# Editing a nanobody against 6-carboxy-5,6,7,8-tetrahydropterin synthase

The target was a bacterial 6-carboxy-5,6,7,8-tetrahydropterin synthase.

Target sequence: MRICRAYTLESSHQLTGVPPTHKCSRLHGHQYRVVLTIEGPVDPVSGFVIDFWELDRAFAPLHEQLDHHHLNDVPGLGNPTAELIATWIGERLAIPGLRRVTVYETPDCWAEWDSPA

Starting nanobody, numbered sequentially along the chain: EVQLVESGGGQVETGGSLRLSCQASGSIASLKQLAWFRQRPGKEREFVATIFRADGSPTYGSSVKGRFTISRDNAKSTVYLQMNSLKPEDTAVYYCYASNRRGYSWGQGTQVTVSS

Backbone model:
């Protein structure tokens, strides 16, 4: 069974390694959507794969570092592309059954980080 | 699965200090996240301080940054929370938390009461 939990980030960024004419080469505000995908058996007593409350607690320290922050200043993130944000979350988030971290830069553009086997 | 037992809670005056300890039943060196959370009266459980294995430095909640310090002693399988400059709003049950890819564990909690 797979369950998903989505979070919104209201952050700012400035991409590095792009031409100066690139729209993201300058500082700007950005809304990201982070989707955590958990995969596992449904517990026969609780009926959960994992309690969303547990998921929210585990993610809260990462959310606080990203939300309402300039992403270029987040330690260990580097150039804040959707790919590197997803990787940064996946490397830190310690949740049983974490299968995927999806980061939407726009409603139509996203990156997917898959947990290693 | 790691078992966690907190200690070091109690009553203290505003401006005082306490050190919380969390004893783990097994090795903590390989755990992906070690943290302290708290539940203030009438509030949801909130993170206080965390160590991610991937990071070189701990992360703190905004309300405690500069006043609280999380640390660990892998040889003793113990996580600490040094709480300085305590305020009445720091009154809460404090929980130790540990997790990896296979599971997570909460301690039973230890009460901290800061009198005005």
């Amino acid at each position: 069974m797979r369950i998903c939990r989505a979070y919104t980030l209201e952050s700012s960024h400035q991409l590095t390694g792009v031409p100066p004419t690139h729209k993201c080469s300058r500082l700007h505000g950005h809304q990201y959507r982070v989707v955590l995908t958990i995969e596992g058996p449904v517990d026969p007593v609780s009926g959960f794969v994992i309690d969303f409350w547990e998921l929210d607690r585990a993610f809260a320290p990462l959310h606080e570092q990203l939300d309402h922050h300039h992403l270029n200043d987040v330690p260990g993130l580097g150039n804040p592309t959707a790919e590197l944000i997803a990787t940064w979350i996946g490397e830190r988030l310690a949740i049983p059954g974490l299968r995927r971290v999806t980061v939407y830069e726009t409603p139509d553009c996203w990156a997917e980080w898959d947990s290693p086997a | 699965e790691v078992q966690l037992v907190e200690s070091g809670g109690g009553q203290v005056e505003t401006g005082g200090s306490l050190r919380l300890s969390c004893q783990a039943s097994g090795s903590i060196a390989s755990l992906k996240q070690l943290a302290w959370f708290r539940q203030r009266p009438g509030k949801e459980r909130e993170f206080v301080a965390t160590i991610f294995r991937a990071d070189g430095s701990p992360t703190y909640g905004s309300s405690v940054k500069g006043r609280f310090t999380i640390s660990r002693d892998n040889a003793k399988s113990t996580v600490y929370l040094q709480m300085n400059s305590l305020k009445p709003e720091d009154t809460a049950v404090y929980y130790c938390y540990a997790s990896n890819r296979r599971g997570y564990s909460w301690g039973q909690g230890t009460q901290v009461t800061v009198s005005s």

The structures here were computed rather than measured, so read every effect on binding as a prediction.

1. Variant F52I behaved as a severely compromised binder in the predictions. In the starting design, our first template, F52 of CDR2 lay against the target's P61, L62 and R92. With isoleucine there, the nanobody had no reliable placement. A flat ring can cover nonpolar side chains and the stem of an arginine at once, which a shorter, branched group probably could not.

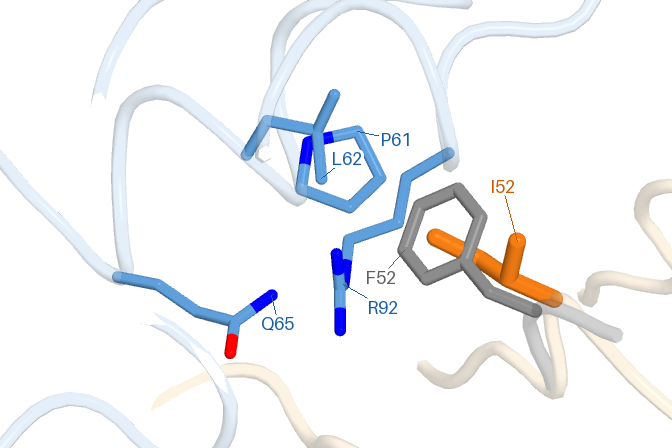
F52I laid onto the template's pose near target P61, L62, Q65 and R92, with the old side chain gray, the new one orange and target residues blue. Dashes in these pictures mark polar contacts in a single prediction; a bond that most other predictions lack is treated as absent in the text.

2. The thing to know about A54W is that it sharply weakened the predicted interaction with the target. The methyl group of this CDR2 alanine had rested on the target's R92, and the tryptophan variant yielded no trustworthy complex. There may have been too little room for an indole beside that arginine.

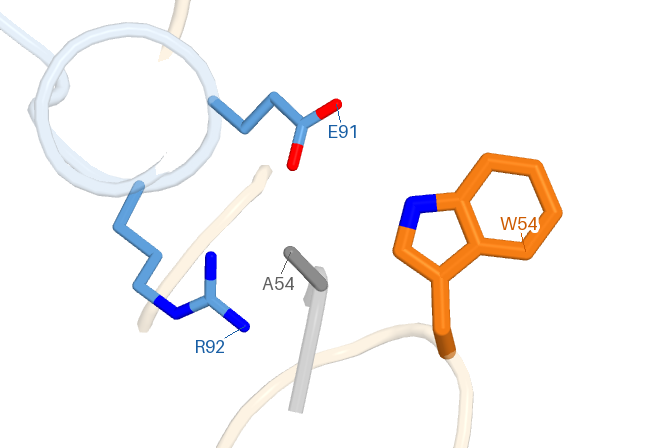
A54W laid onto the template's pose, with target E91 and R92.

3. The verdict on Y97F was strongly destabilizing for modeled binding. Y97, in CDR3, had only grazed the target's A58 and A94, yet removing its hydroxyl left the binding arrangement uncertain. Such faint contacts do not explain so large a loss.

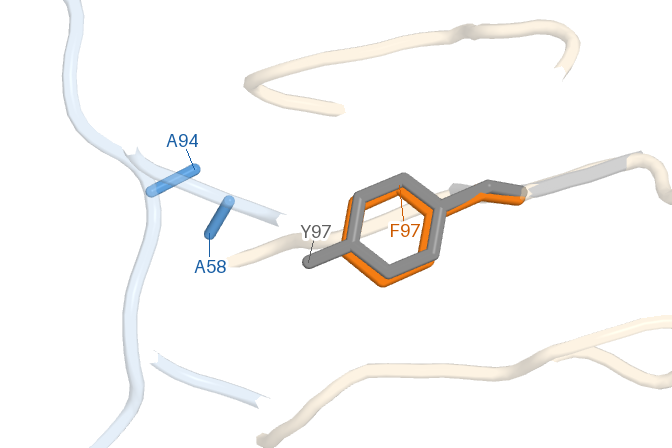
Y97F laid onto the template's pose, with target A58 and A94.

4. For the Q33W variant, the predicted strength of binding shrank greatly. Q33, in CDR1, had sat just within reach of the target's A58, P61 and A94. Those nonpolar neighbors might seem to invite tryptophan, but no convincing complex emerged. Perhaps the rigid double ring could not fit where a slender glutamine had.

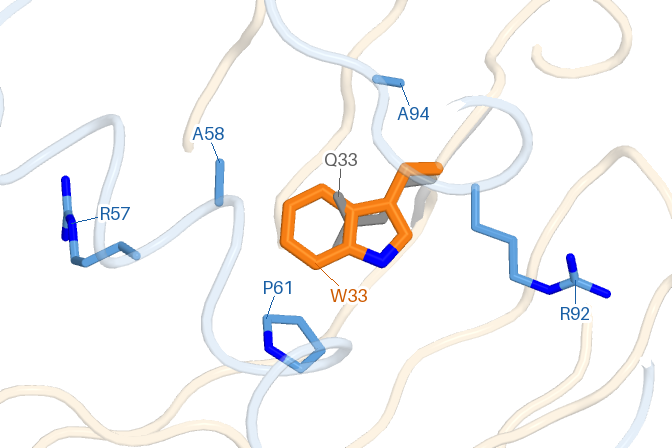
Q33W shown with target R57, A58, P61, R92 and A94.

5. Under F52M, the computed affinity moved far downward. Methionine kept this CDR2 position hydrophobic, but gave no dependable pose to replace the ring's contacts with target P61, L62 and R92. Together with isoleucine, this suggested that the site needed a particular shape as well as a greasy side chain.

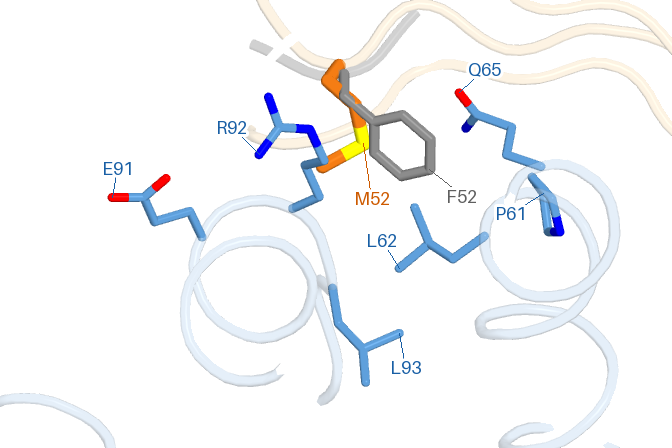
F52M laid onto the template's pose, with target P61, L62, Q65, E91, R92 and L93.

6. Variant S99L was predicted to be a much poorer binder. S99, in CDR3, had nestled against the target's A94 and hydrogen-bonded to its backbone. The leucine variant could not be placed with confidence. Leucine has no hydroxyl and is considerably larger, so a lost bond, crowding or both could have been responsible.

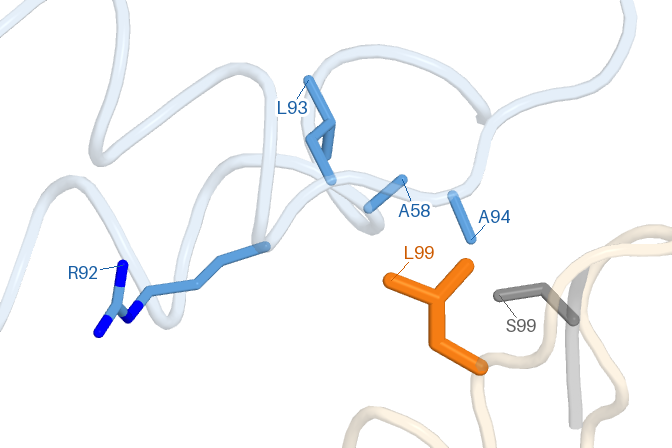
S99L shown with target A58, R92, L93 and A94.

7. The main point about Q33L is that it greatly weakened the modeled interaction. The template's light contacts from this CDR1 position to target A58, P61 and A94 gave way to an unresolved pose. Leucine is much smaller than tryptophan, so bulk was probably not the whole problem. Its fork may have suited the space poorly.

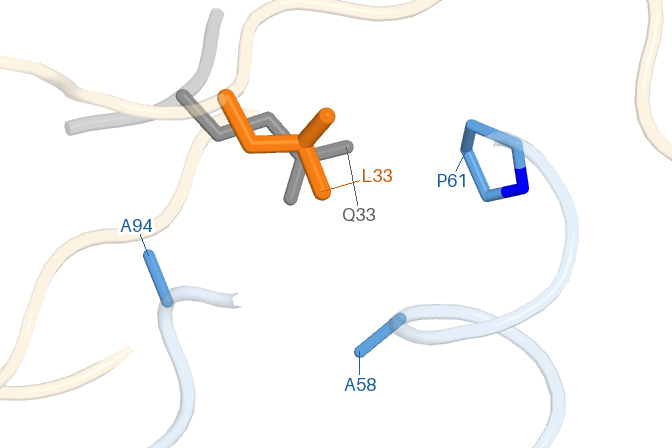
Q33L shown with target A58, P61 and A94.

8. Q33M came out as stabilizing for predicted binding, and it became the new template. Where glutamine had only skimmed the target, methionine settled against its P61. Elsewhere, the nanobody's E44 gained a salt bridge to the target's R57. Methionine is unbranched and flexible like glutamine but ends in a nonpolar tip, which plausibly let it reach the proline ring in a way leucine and tryptophan could not.

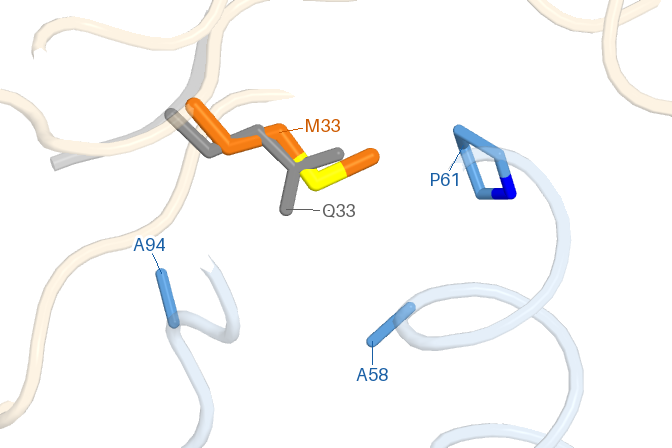
Q33M shown with target A58, P61 and A94.

9. For the T59K variant, the expected strength of binding fell steeply. T59, in CDR2, had leaned on the target's Q65, and lysine left the complex poorly defined. A compact threonine may have fitted that close approach better than a long, charged chain.

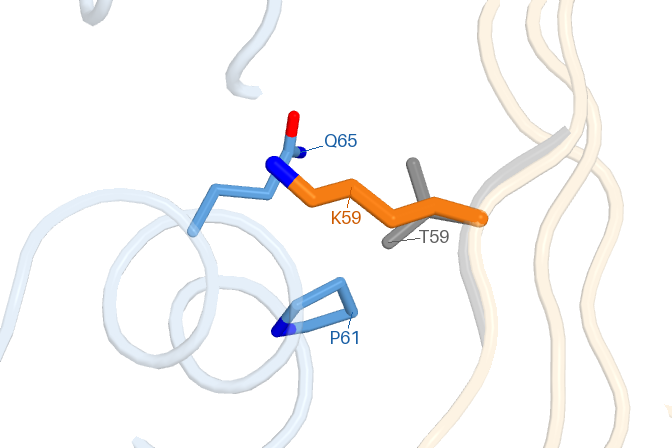
T59K laid onto the template's pose, with target P61 and Q65.

10. Under G103S, the predicted affinity moved upward, and the edit joined Q33M in the template. This CDR3 position only brushed the target's P96, both before and after, so the contacts do not account for the gain. Serine restricts the backbone more than glycine does and may have steadied the loop next to the nanobody's Y104.

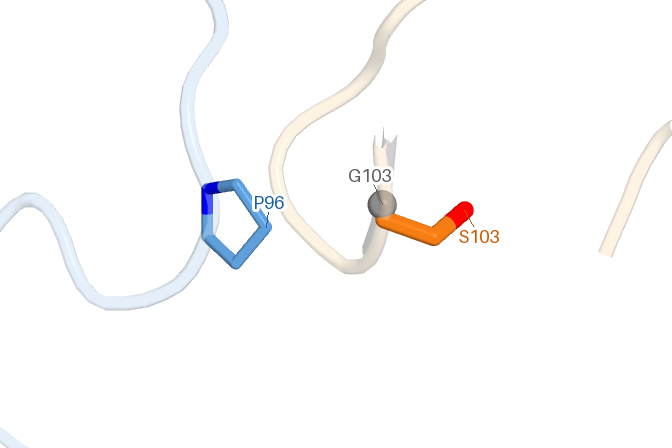
G103S shown with target P96.

11. Variant F52D behaved as a badly compromised binder in the model. Aspartate could in principle have paired with the target's R92, but no credible pose appeared. The edit removed the CDR2 ring and put a charge by the target's nonpolar P61 and L62, probably a costly exchange.

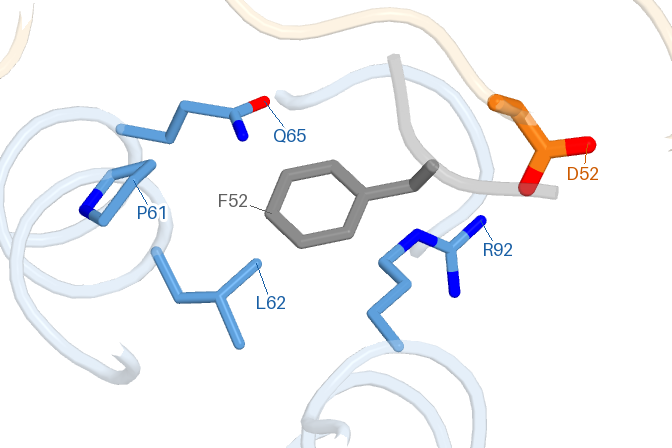
F52D laid onto the template's pose, with target P61, L62, Q65 and R92.

12. What matters about S99G is that it weakened the predicted interaction. Without its side chain, this CDR3 position lost the hydrogen bond to the target's A94 backbone and kept only a glancing contact. The nanobody's K32 picked up contacts with target E91, R92 and L93, but these evidently did not compensate. Glycine and leucine both lack the hydroxyl, which points to its value, and leucine's bulk may explain why it fared worse still.

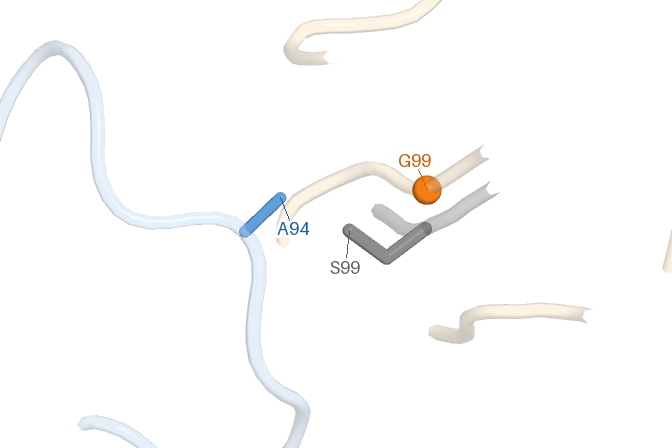
S99G shown with target A94.

13. The computed verdict on D55N was heavily destabilizing for binding. D55, in CDR2, had lain against the target's R92 and formed a salt bridge with it. Asparagine is nearly the same size and shape but neutral, and with it the nanobody found no settled position. That makes the negative charge the likely essential feature.

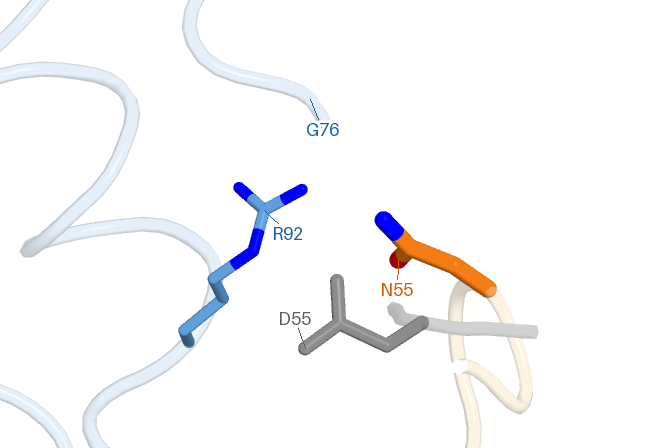
D55N shown with target G76 and R92.

14. For the A54G variant, the modeled strength of binding shrank. Removing the CDR2 methyl ended this position's steady contact with the target's R92. The nanobody's K32 traded hydrogen bonds to the backbone of target G90 and L93 for one to E91, and came against R92. The nanobody's M33 also gained contact with target A58, while its F47 lost target A60. With tryptophan apparently too large and glycine too small, alanine looked well matched to the gap.

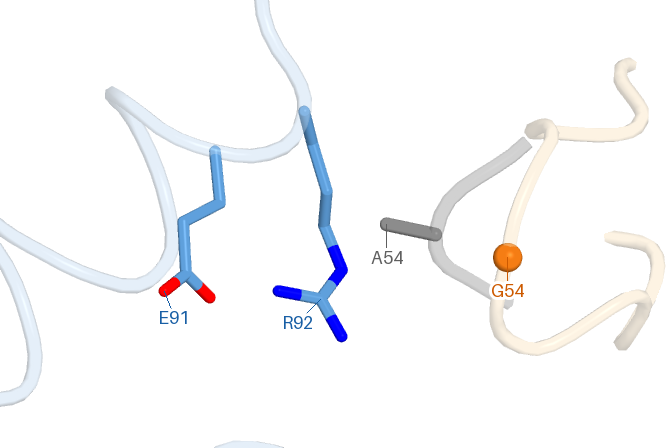
A54G shown with target E91 and R92.

15. Under M33V, the expected affinity dropped a long way. The CDR1 methionine had been seated on the target's P61, whereas valine gave no reliable complex. Valine is short and branches right beside the backbone, so it probably could not make the same reach. Only the unbranched glutamine and methionine had supported a defined pose here.

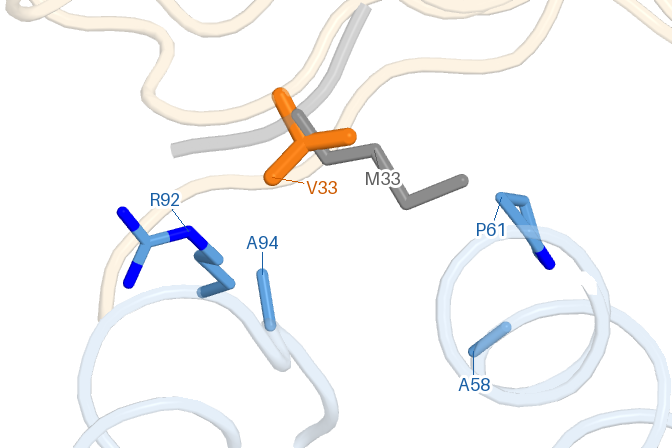
M33V laid onto the template's pose, with target A58, P61, R92 and A94.

16. Variant F52W was modeled as a far weaker binder. Tryptophan kept this CDR2 position aromatic, yet the fit against target P61, L62 and R92 could no longer be established. Since isoleucine, methionine and aspartate had also lost heavily, the site seemed to favor the size and shape of phenylalanine specifically.

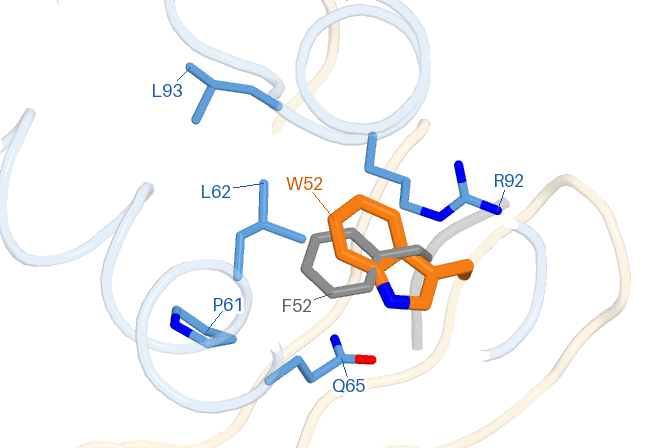
F52W laid onto the template's pose, with target P61, L62, Q65, R92 and L93.

17. The thing to know about S103T is that it left the predicted interaction essentially alone, so the template kept serine. Threonine made the same marginal contact from CDR3 to the target's P96. Its extra methyl seemed neither to help nor to hurt, consistent with an effect of this position on the loop more than on the interface.

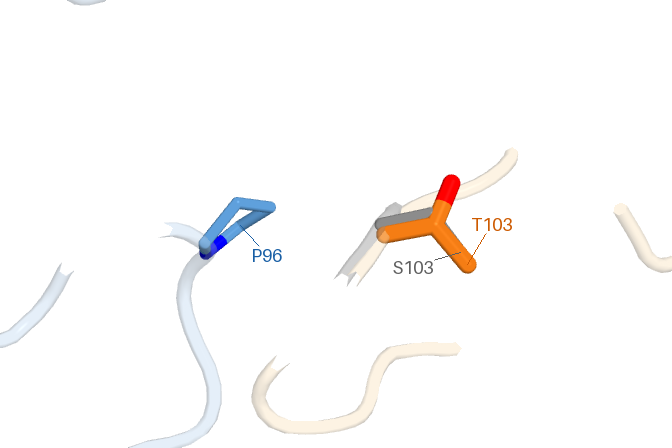
S103T shown with target P96.

The best design was Q33M/G103S. It was predicted to bind far better than the starting nanobody, although its modeled interface was only moderately certain.

Final sequence: EVQLVESGGGQVETGGSLRLSCQASGSIASLKMLAWFRQRPGKEREFVATIFRADGSPTYGSSVKGRFTISRDNAKSTVYLQMNSLKPEDTAVYYCYASNRRSYSWGQGTQVTVSS

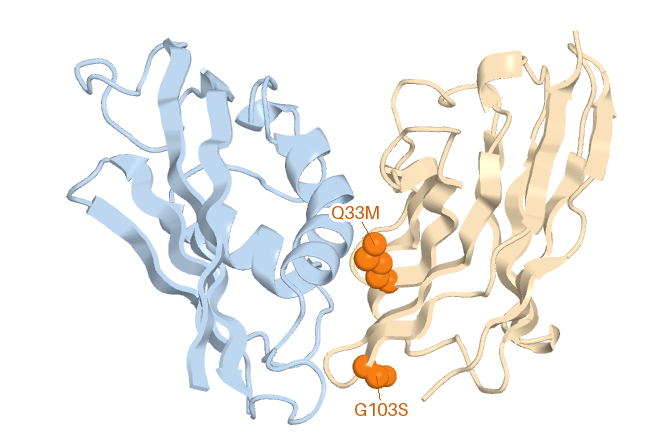
The whole final complex, with the target pale blue, the nanobody pale orange and the side chains that differ from the start as orange spheres.

For this target, the predictions favor a binder that covers the helical patch around P61 and L62 and grips R92 and the loop after it. On the nanobody, that meant phenylalanine at 52 and a slender, nonpolar methionine at 33, both against target P61. Target R92 was best met by a small alanine at 54 and a negative charge at 55, and the backbone of target A94 by a serine at 99. The predictions also favor keeping T59 and Y97, with serine or threonine at 103.

Other nanobody contacts were never edited, so their importance is untested. In the final model, K32 hydrogen-bonded to the backbone of target G90 and L93, and Y104 lay against target I50, E54 and P96. Framework residues F37, R45 and W106 together covered target W53, E54 and R57, while F47, T50 and S62 lined the stretch from target A60 to E64.

The predictions argue against replacing the nanobody's F52, neutralizing D55, putting branched or bulky residues at 33, or lysine at 59. They also disfavor both added bulk and glycine at 54 and 99. Even conservative swaps were often costly in these models, where matching shape appeared to count for more than adding hydrophobic surface.